Scientist: The target is a DUF86 domain-containing protein, with this sequence: MPRDARAYLADAIEACDAIVAAVEELDFQTYQGTRLVRSSVEREFILIGEALLVLSRVSEDIFASITQSRRIVDFRNQLTHQYPTVDDAIVWAIIEHDVPVLRTLTAP

The starting nanobody is: EVQLVESGGGLVQAGGSLRLSCAASGSISSIFNMGWYRQAPGKQRVVVASIFDSGGTRYSNSVKGRFTISRDNAKNTVYLQMNSLKPEDTAVYYCWLITDDLSSYWGQGTQVTVSS

Here is the predicted structure of the unmutated complex.
Amino acid sequence: MPRDARAYLADAIEACDAIVAAVEELDFQTYQGTRLVRSSVEREFILIGEALLVLSRVSEDIFASITQSRRIVDFRNQLTHQYPTVDDAIVWAIIEHDVPVLRTLTAP
Amino acid sequence: EVQLVESGGGLVQAGGSLRLSCAASGSISSIFNMGWYRQAPGKQRVVVASIFDSGGTRYSNSVKGRFTISRDNAKNTVYLQMNSLKPEDTAVYYCWLITDDLSSYWGQGTQVTVSS
């Protein structure tokens, strides 16, 4: 794995860990009601999507091997380009499903 | 372009049961998540239950053990079996669908009223 690709992947995984810590012990109703947590999580997802987007340009093969990477990049585009705020239900579904998958990339 | 049609709502006595159905039609790409949300008067819409394309299910604590979500992938239909209903379950129930390309769709809602 090229050095630059490793760095972008590590950035994405660190942001996933931050999301997990931020929503630890929360249910969806509490997440919806906690503005600072929602803002922090959305910012971390932007960081994940940007890291994966750059990774796709550095190594298409590594990017293609990452399950769900395209959905996360598409999600980042929604967070940065949508006039209305993104639906919290989408954010929560990605937290519950995609974040655990991305975190497994830290396993040797 | 995607339409969600809920059915099965109505009036029921406390302790009773209802089964909600929601069929998705139209130009549907792969479905990531389907589920049910509810909104009581004057409150925000909150999750009741959801089911992922992977088969994993999630329930709010207030309905766990009483409600069961299931889905028929061939029909793009999600079901909510609601048992041991309580007056606090009274709400408009909305079917919810998220596609893999992260488009979200809501049904028009079906009223569930649980009388004491």
């Amino acid at each position: 794995m090229p050095r630059d690709a490793r760095a972008y992947l590590a950035d994405a995984i660190e942001a996933c860990d931050a999301i997990v810590a931020a929503v630890e012990e929360l249910d969806f109703q509490t997440y919806q009601g906690t503005r600072l947590v929602r803002s922090s999580v959305e910012r971390e997802f932007i960081l994940i999507g940007e890291a994966l987007l750059v990774l796709s340009r550095v190594s298409e093969d590594i990017f293609a091997s990452i399950t769900q990477s395209r959905r996360i990049v598409d999600f980042r585009n929604q967070l940065t380009h949508q006039y209305p705020t993104v639906d919290d239900a989408i954010v929560w579904a990605i937290i519950e499903h995609d974040v655990p998958v991305l975190r497994t990339l830290t396993a040797p | 372009e995607v339409q969600l049609v809920e059915s099965g709502g109505g009036l029921v006595q406390a302790g009773g049961s209802l089964r909600l159905s929601c069929a998705a039609s139209g130009s549907i790409s792969s479905i990531f998540n389907m589920g049910w949300y509810r909104q009581a008067p004057g409150k925000q819409r909150v999750v009741v239950a959801s089911i992922f394309d992977s088969g994993g299910t999630r329930y709010s604590n207030s309905v766990k053990g009483r409600f069961t979500i299931s889905r028929d992938n061939a029909k793009n239909t999600v079901y909510l079996q609601m048992n041991s209903l309580k007056p606090e379950d009274t709400a408009v129930y909305y079917c919810w669908l998220i596609t893999d390309d992260l488009s979200s769709y809501w049904g028009q809602g079906t009223q569930v009223t649980v009388s004491s």

Where do they meet?

Colleague: On a mostly helical surface of the target, comprising F28 to Q32, R71 to Q78 and D87 to D98. All structures and effects here are computed, not measured. Numbering runs sequentially along each chain, without an antibody scheme, and mutations are always in the nanobody.

Scientist: Take F32S, F52N and L102D. F32 in CDR1 rests on target R71, A93, I94 and H97, and F52 in CDR2 on target A93, E96 and H97. L102 in CDR3 contacts target R71, F75, Q78, I90 and I94.

Colleague: Predicted affinity decreases sharply, and no reliable complex emerges. Making three hydrophobic contacts polar probably removes too much packing.

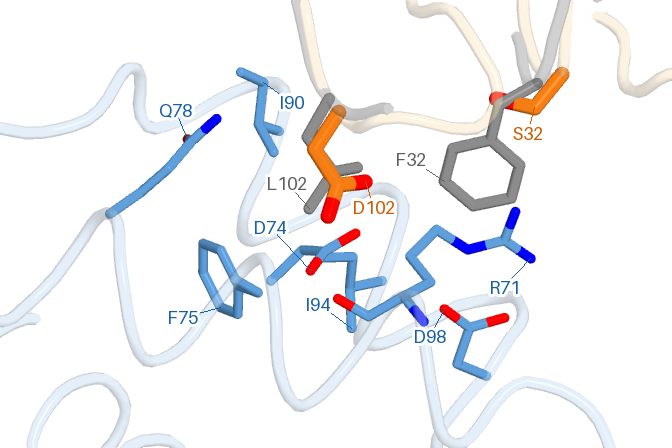
L102D and F32S overlaid on the earlier pose near target R71, F75 and I94, with old side chains gray, new ones orange and target residues blue. Only one of the repeated predictions is pictured each time, with dashes for its possible hydrogen bonds; a bond that most other predictions lack is treated as absent in the text.

Scientist: What about F32Y, G56S and S104E? G56 has no steady contact, and S104 grazes target D87 and I90.

Colleague: Predicted affinity increases, making this the current lead. Y32 keeps a ring against target R71, I94 and H97 and adds a hydrogen bond to target D98, a plausible contributor. S56 brushes target H97, while E104 packs on target I90 and D87 despite sharing the aspartate's charge.

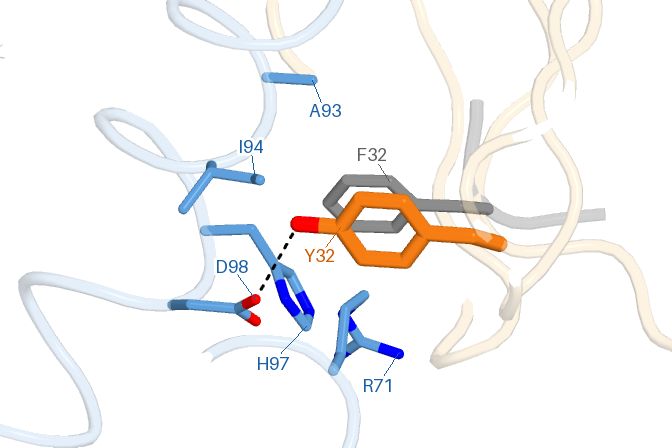
F32Y beside target R71, I94, H97 and D98.

Scientist: Next, Y32W changes that ring, and N33Y replaces a residue that just reaches target A93.

Colleague: There is a large decrease in predicted affinity, with no dependable pose. Two enlarged neighbors may crowd the helix.

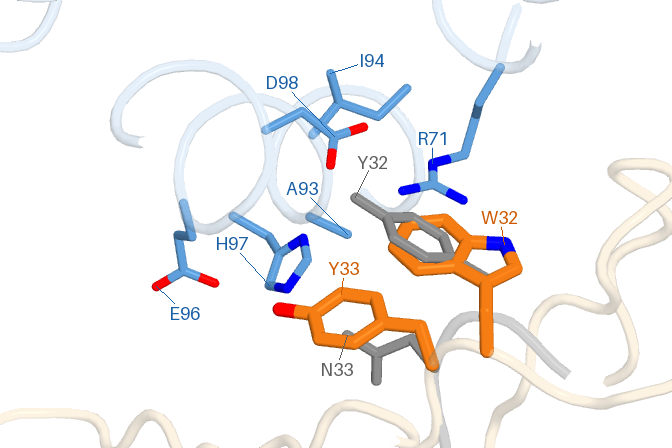
Y32W and N33Y overlaid on the earlier pose near target A93 and H97.

Scientist: And Y32F, F52S and R58K? Besides the Y32 contacts, F52 covers target A93 and H97, and R58 hydrogen-bonds to the backbone of target E96.

Colleague: Predicted affinity is essentially unchanged, so the current lead stays. F32 loses the hydrogen bond, S52 leaves target A93, and K58 packs on target E96 and H97. New hydrogen bonds from nanobody S50 and S56 may compensate.

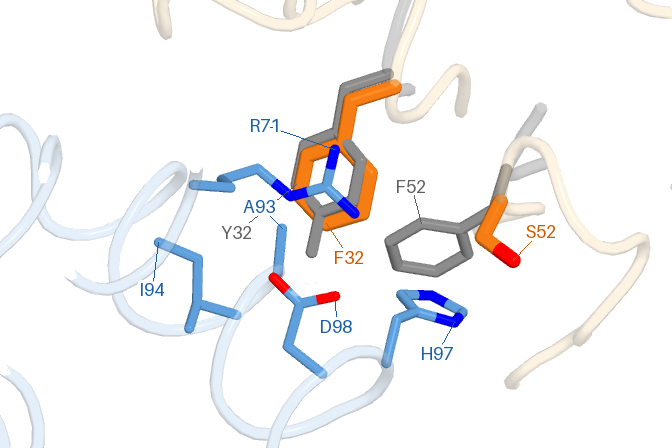
Y32F and F52S near target A93, H97 and D98.

Scientist: Consider S54E, S56A and I98Y. S54 hydrogen-bonds to target H97, S56 skims it, and I98 in CDR3 rests on target I90.

Colleague: Predicted affinity decreases steeply, leaving no trustworthy pose. Either the longer glutamate or the bulky tyrosine might fit poorly.

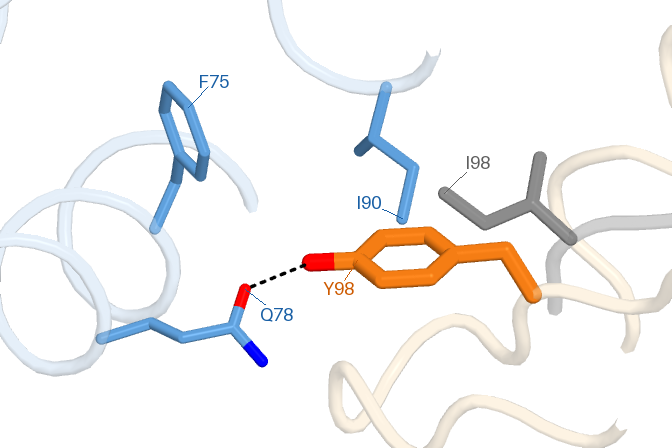
I98Y near target F75, Q78 and I90.

Scientist: How about N33A with R58K, altering the light touch on target A93 and the bond to target E96?

Colleague: A large increase in predicted affinity makes this the current lead. A33 has no steady contact, and K58 simply packs on target E96. In the framework, V46 gains contact with target F28, and W106 with target A89. Trimming position 33 may let the nanobody settle better, but neither mutation is tested alone.

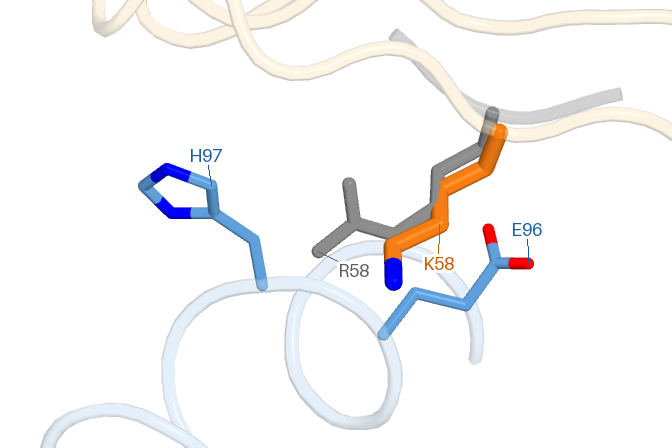
R58K beside target E96 and H97.

Scientist: Now D100V and E104N, both in CDR3. D100 forms a salt bridge with target R71, and E104 lies against target D87 and I90.

Colleague: Predicted affinity decreases. N104 hydrogen-bonds to target D87, but V100 hardly reaches target R71. Losing the salt bridge probably outweighs relieving the like charges.

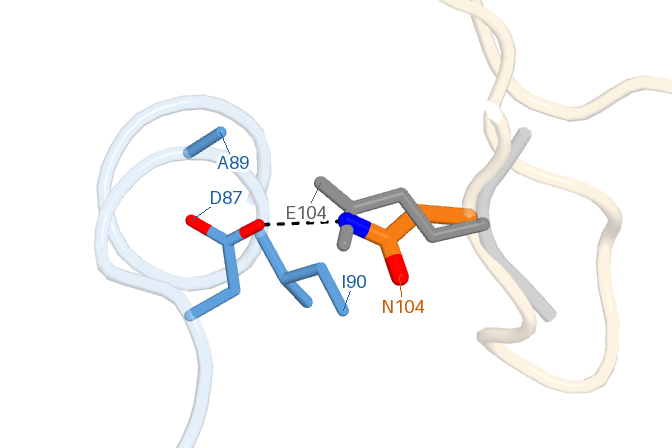
E104N near target D87, A89 and I90.

Scientist: What if E104R reverses the charge beside target D87, together with S103K, where serine has no steady contact?

Colleague: Again, predicted affinity decreases. R104 forms a salt bridge with target D87, and K103 grazes target I90. However, nanobody Y37 loses target F28 and A89, and nanobody R45 loses its backbone hydrogen bond to target Q32. The local gain seems to cost framework contact.

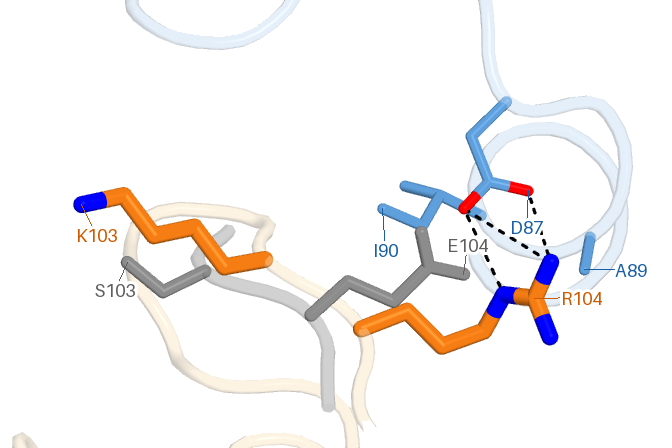
E104R and S103K near target D87, A89 and I90.

Scientist: Then Y32V, S50Y and D100E? Y32 hydrogen-bonds to target D98 and the A93 backbone, S50 skims target E96, and D100 pairs with target R71.

Colleague: This candidate has no credible pose, and predicted affinity decreases greatly. Losing the ring is one suspect, though added bulk at 50 or a longer acid could also matter.

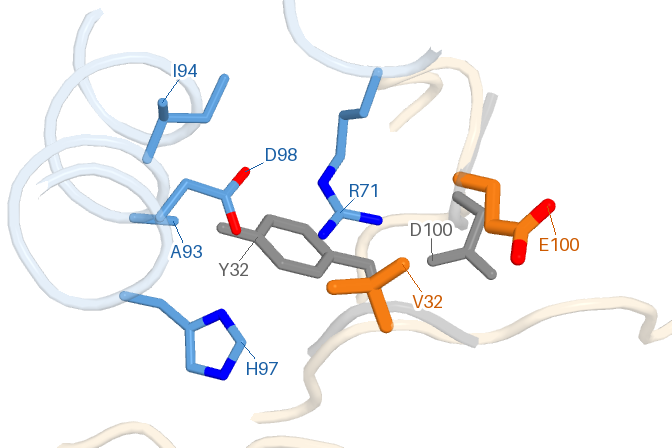
Y32V and D100E overlaid on the earlier pose near target R71, H97 and D98.

Scientist: Suppose we combine I98Y and E104V. Both original residues touch target I90, and E104 also meets target D87.

Colleague: Predicted affinity decreases markedly, without a reliable complex. Both candidates carrying I98Y behave this way, suggesting tyrosine fits poorly there.

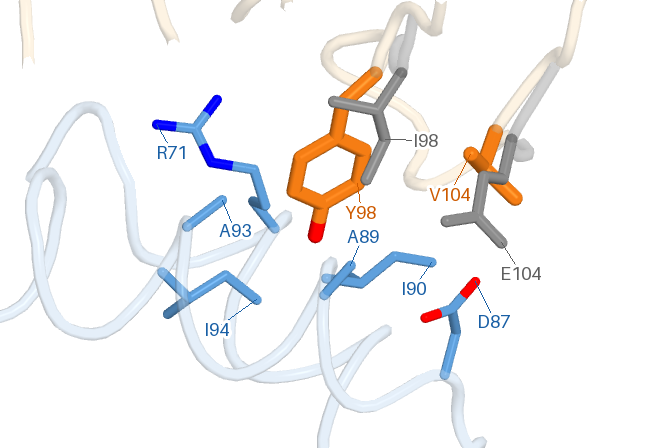
E104V and I98Y near target D87, I90 and I94.

Scientist: What of Y32D, S56L and L102I? Y32 sits against target H97 and D98, S56 brushes target H97, and L102 contacts target R71, F75 and Q78.

Colleague: The decrease in predicted affinity is large, and the pose is uncertain. Aspartate removes the ring and may repel target D98, which leaves the other mutations hard to judge.

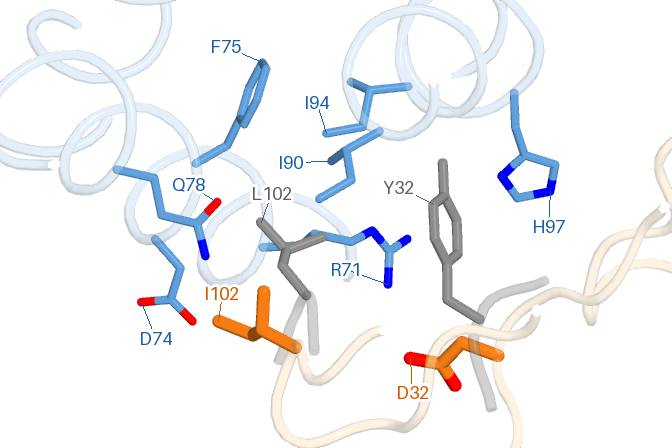
Y32D and L102I overlaid on the earlier pose near target R71, F75 and H97.

Scientist: And S54D with I98L, at the hydrogen bond to target H97 and the packing on target I90?

Colleague: Predicted affinity increases, and both carry forward into the current lead. D54 keeps the hydrogen bond and also packs on target H97, while L98 stays on target I90. Y32 gains a hydrogen bond to target H97 but leaves target I94. A carboxylate may suit the histidine, or leucine may fit more comfortably.

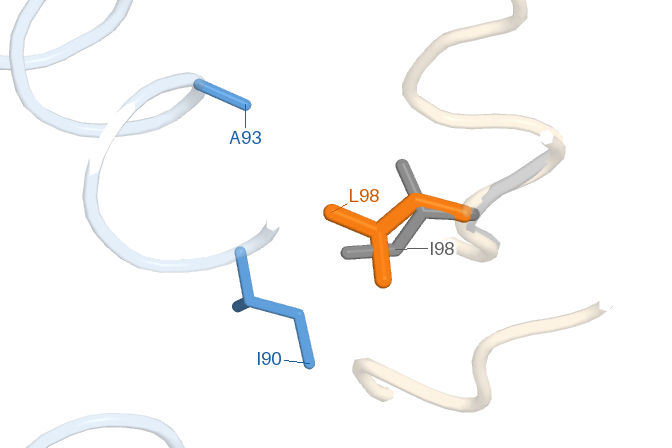
I98L beside target I90 and A93.

Scientist: Y32V and D54T change two residues that hydrogen-bond to target H97. What happens?

Colleague: Predicted affinity decreases drastically, and no convincing pose remains. The histidine probably loses much of its support from both loops.

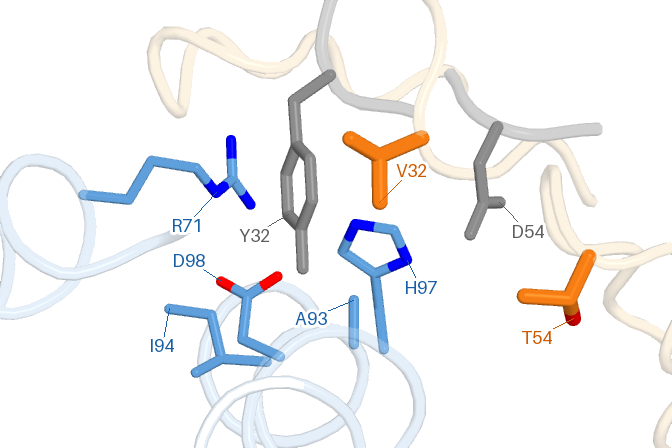
Y32V and D54T near target R71, H97 and D98.

Scientist: How does Y32F with S56H fare? Y32 hydrogen-bonds to target H97 and D98, while S56 only skims target H97.

Colleague: Predicted affinity holds about level, and the current lead stands. F32 still packs on target R71, H97 and D98 without those bonds, and H56 has no steady contact. The ring appears to matter more than its hydroxyl.

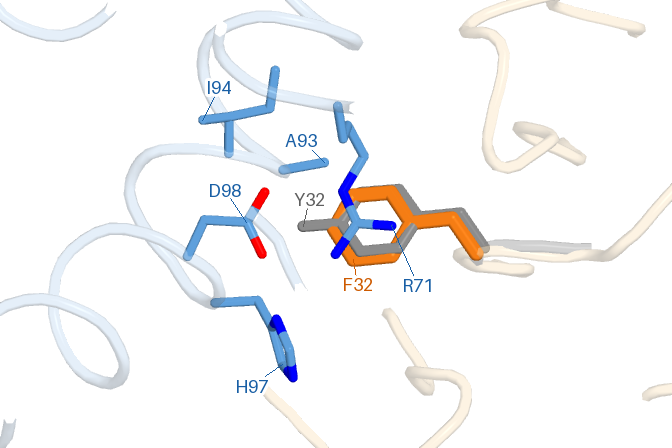
Y32F beside target R71, H97 and D98.

Scientist: Take L98F and L102M. L98 rests on target I90, and L102 on target R71, D74, F75 and Q78.

Colleague: Predicted affinity decreases. Both replacements keep the same partners, and nanobody W96 even gains target I90, so the contacts don't explain it.

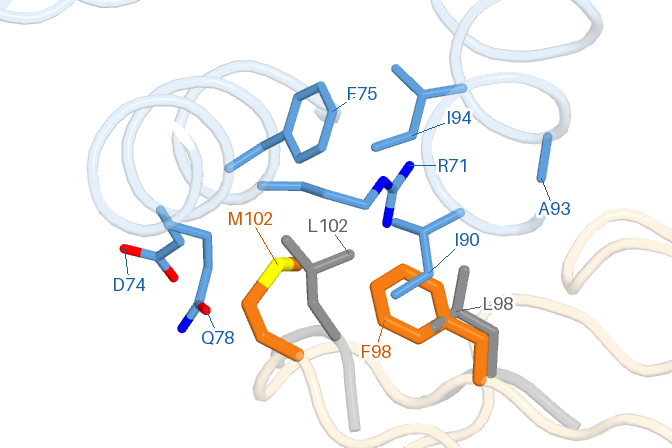
L102M and L98F near target R71, F75 and I90.

Scientist: What about Y32S and L102G? Both original residues lean on target R71, with Y32 extending to target H97 and L102 to target F75.

Colleague: Predicted affinity decreases heavily, with no secure pose. Stripping both large side chains probably leaves too little contact.

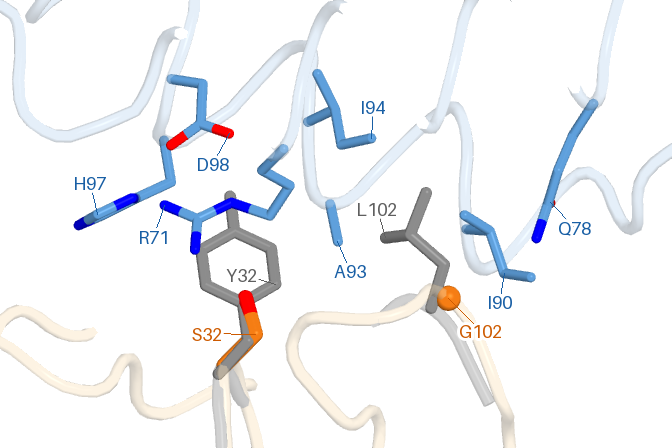
L102G and Y32S overlaid on the earlier pose near target R71, Q78 and H97.

Scientist: And D54N, D100G and L102A? D54 bonds to target H97, D100 pairs with target R71, and L102 covers the surface around target F75.

Colleague: There is a steep decrease in predicted affinity. N54 packs on target H97 without the hydrogen bond, G100 scarcely reaches target R71, and A102 only grazes target Q78 and I90. The losses likely add up, despite a new bond from nanobody D53 to target H97.

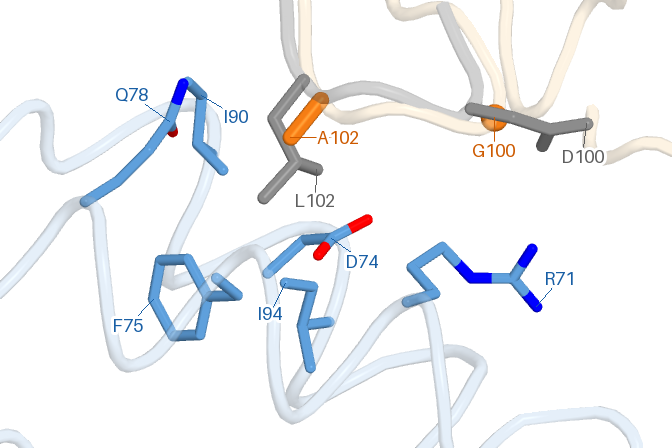
L102A and D100G near target R71, F75 and Q78.

Scientist: Which design comes out best?

Colleague: The one carrying F32Y, N33A, S54D, G56S, R58K, I98L and S104E. Its modelled interface is confident, and its predicted affinity is far above the start: EVQLVESGGGLVQAGGSLRLSCAASGSISSIYAMGWYRQAPGKQRVVVASIFDDGSTKYSNSVKGRFTISRDNAKNTVYLQMNSLKPEDTAVYYCWLLTDDLSEYWGQGTQVTVSS

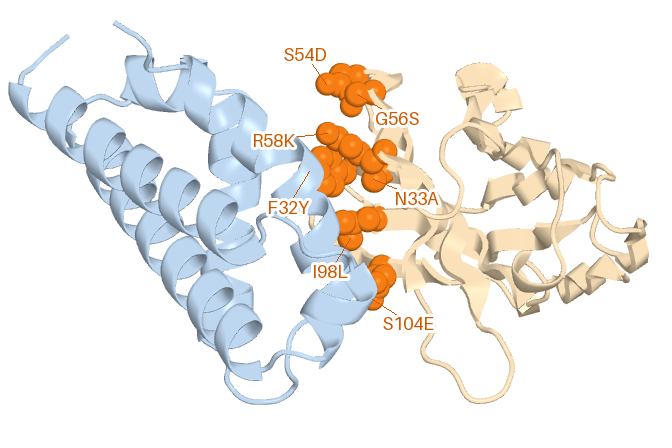
The final complex, with the target pale blue, the nanobody pale orange and changed side chains as orange spheres.

Scientist: So what does this target want from a binder?

Colleague: The predictions favor tyrosine or phenylalanine at 32, against target R71, H97 and D98, and leucine at 102, against target R71 and F75. They favor aspartate at 100 for the salt bridge to target R71, a short hydrogen-bonding residue at 54 for target H97, and leucine or isoleucine at 98 on target I90. The best design also has alanine at 33, lysine at 58 against target E96, and framework contacts with target F28, Q32 and A89.

Since mutations come in groups, individual assignments are inferences. Still, the predictions argue against small residues at 32 or 102, aromatics at 98, and enlarging 32 and 33 together. Glutamate at 104 is tolerated beside target D87, and a new salt bridge there doesn't appear worth losing framework contacts.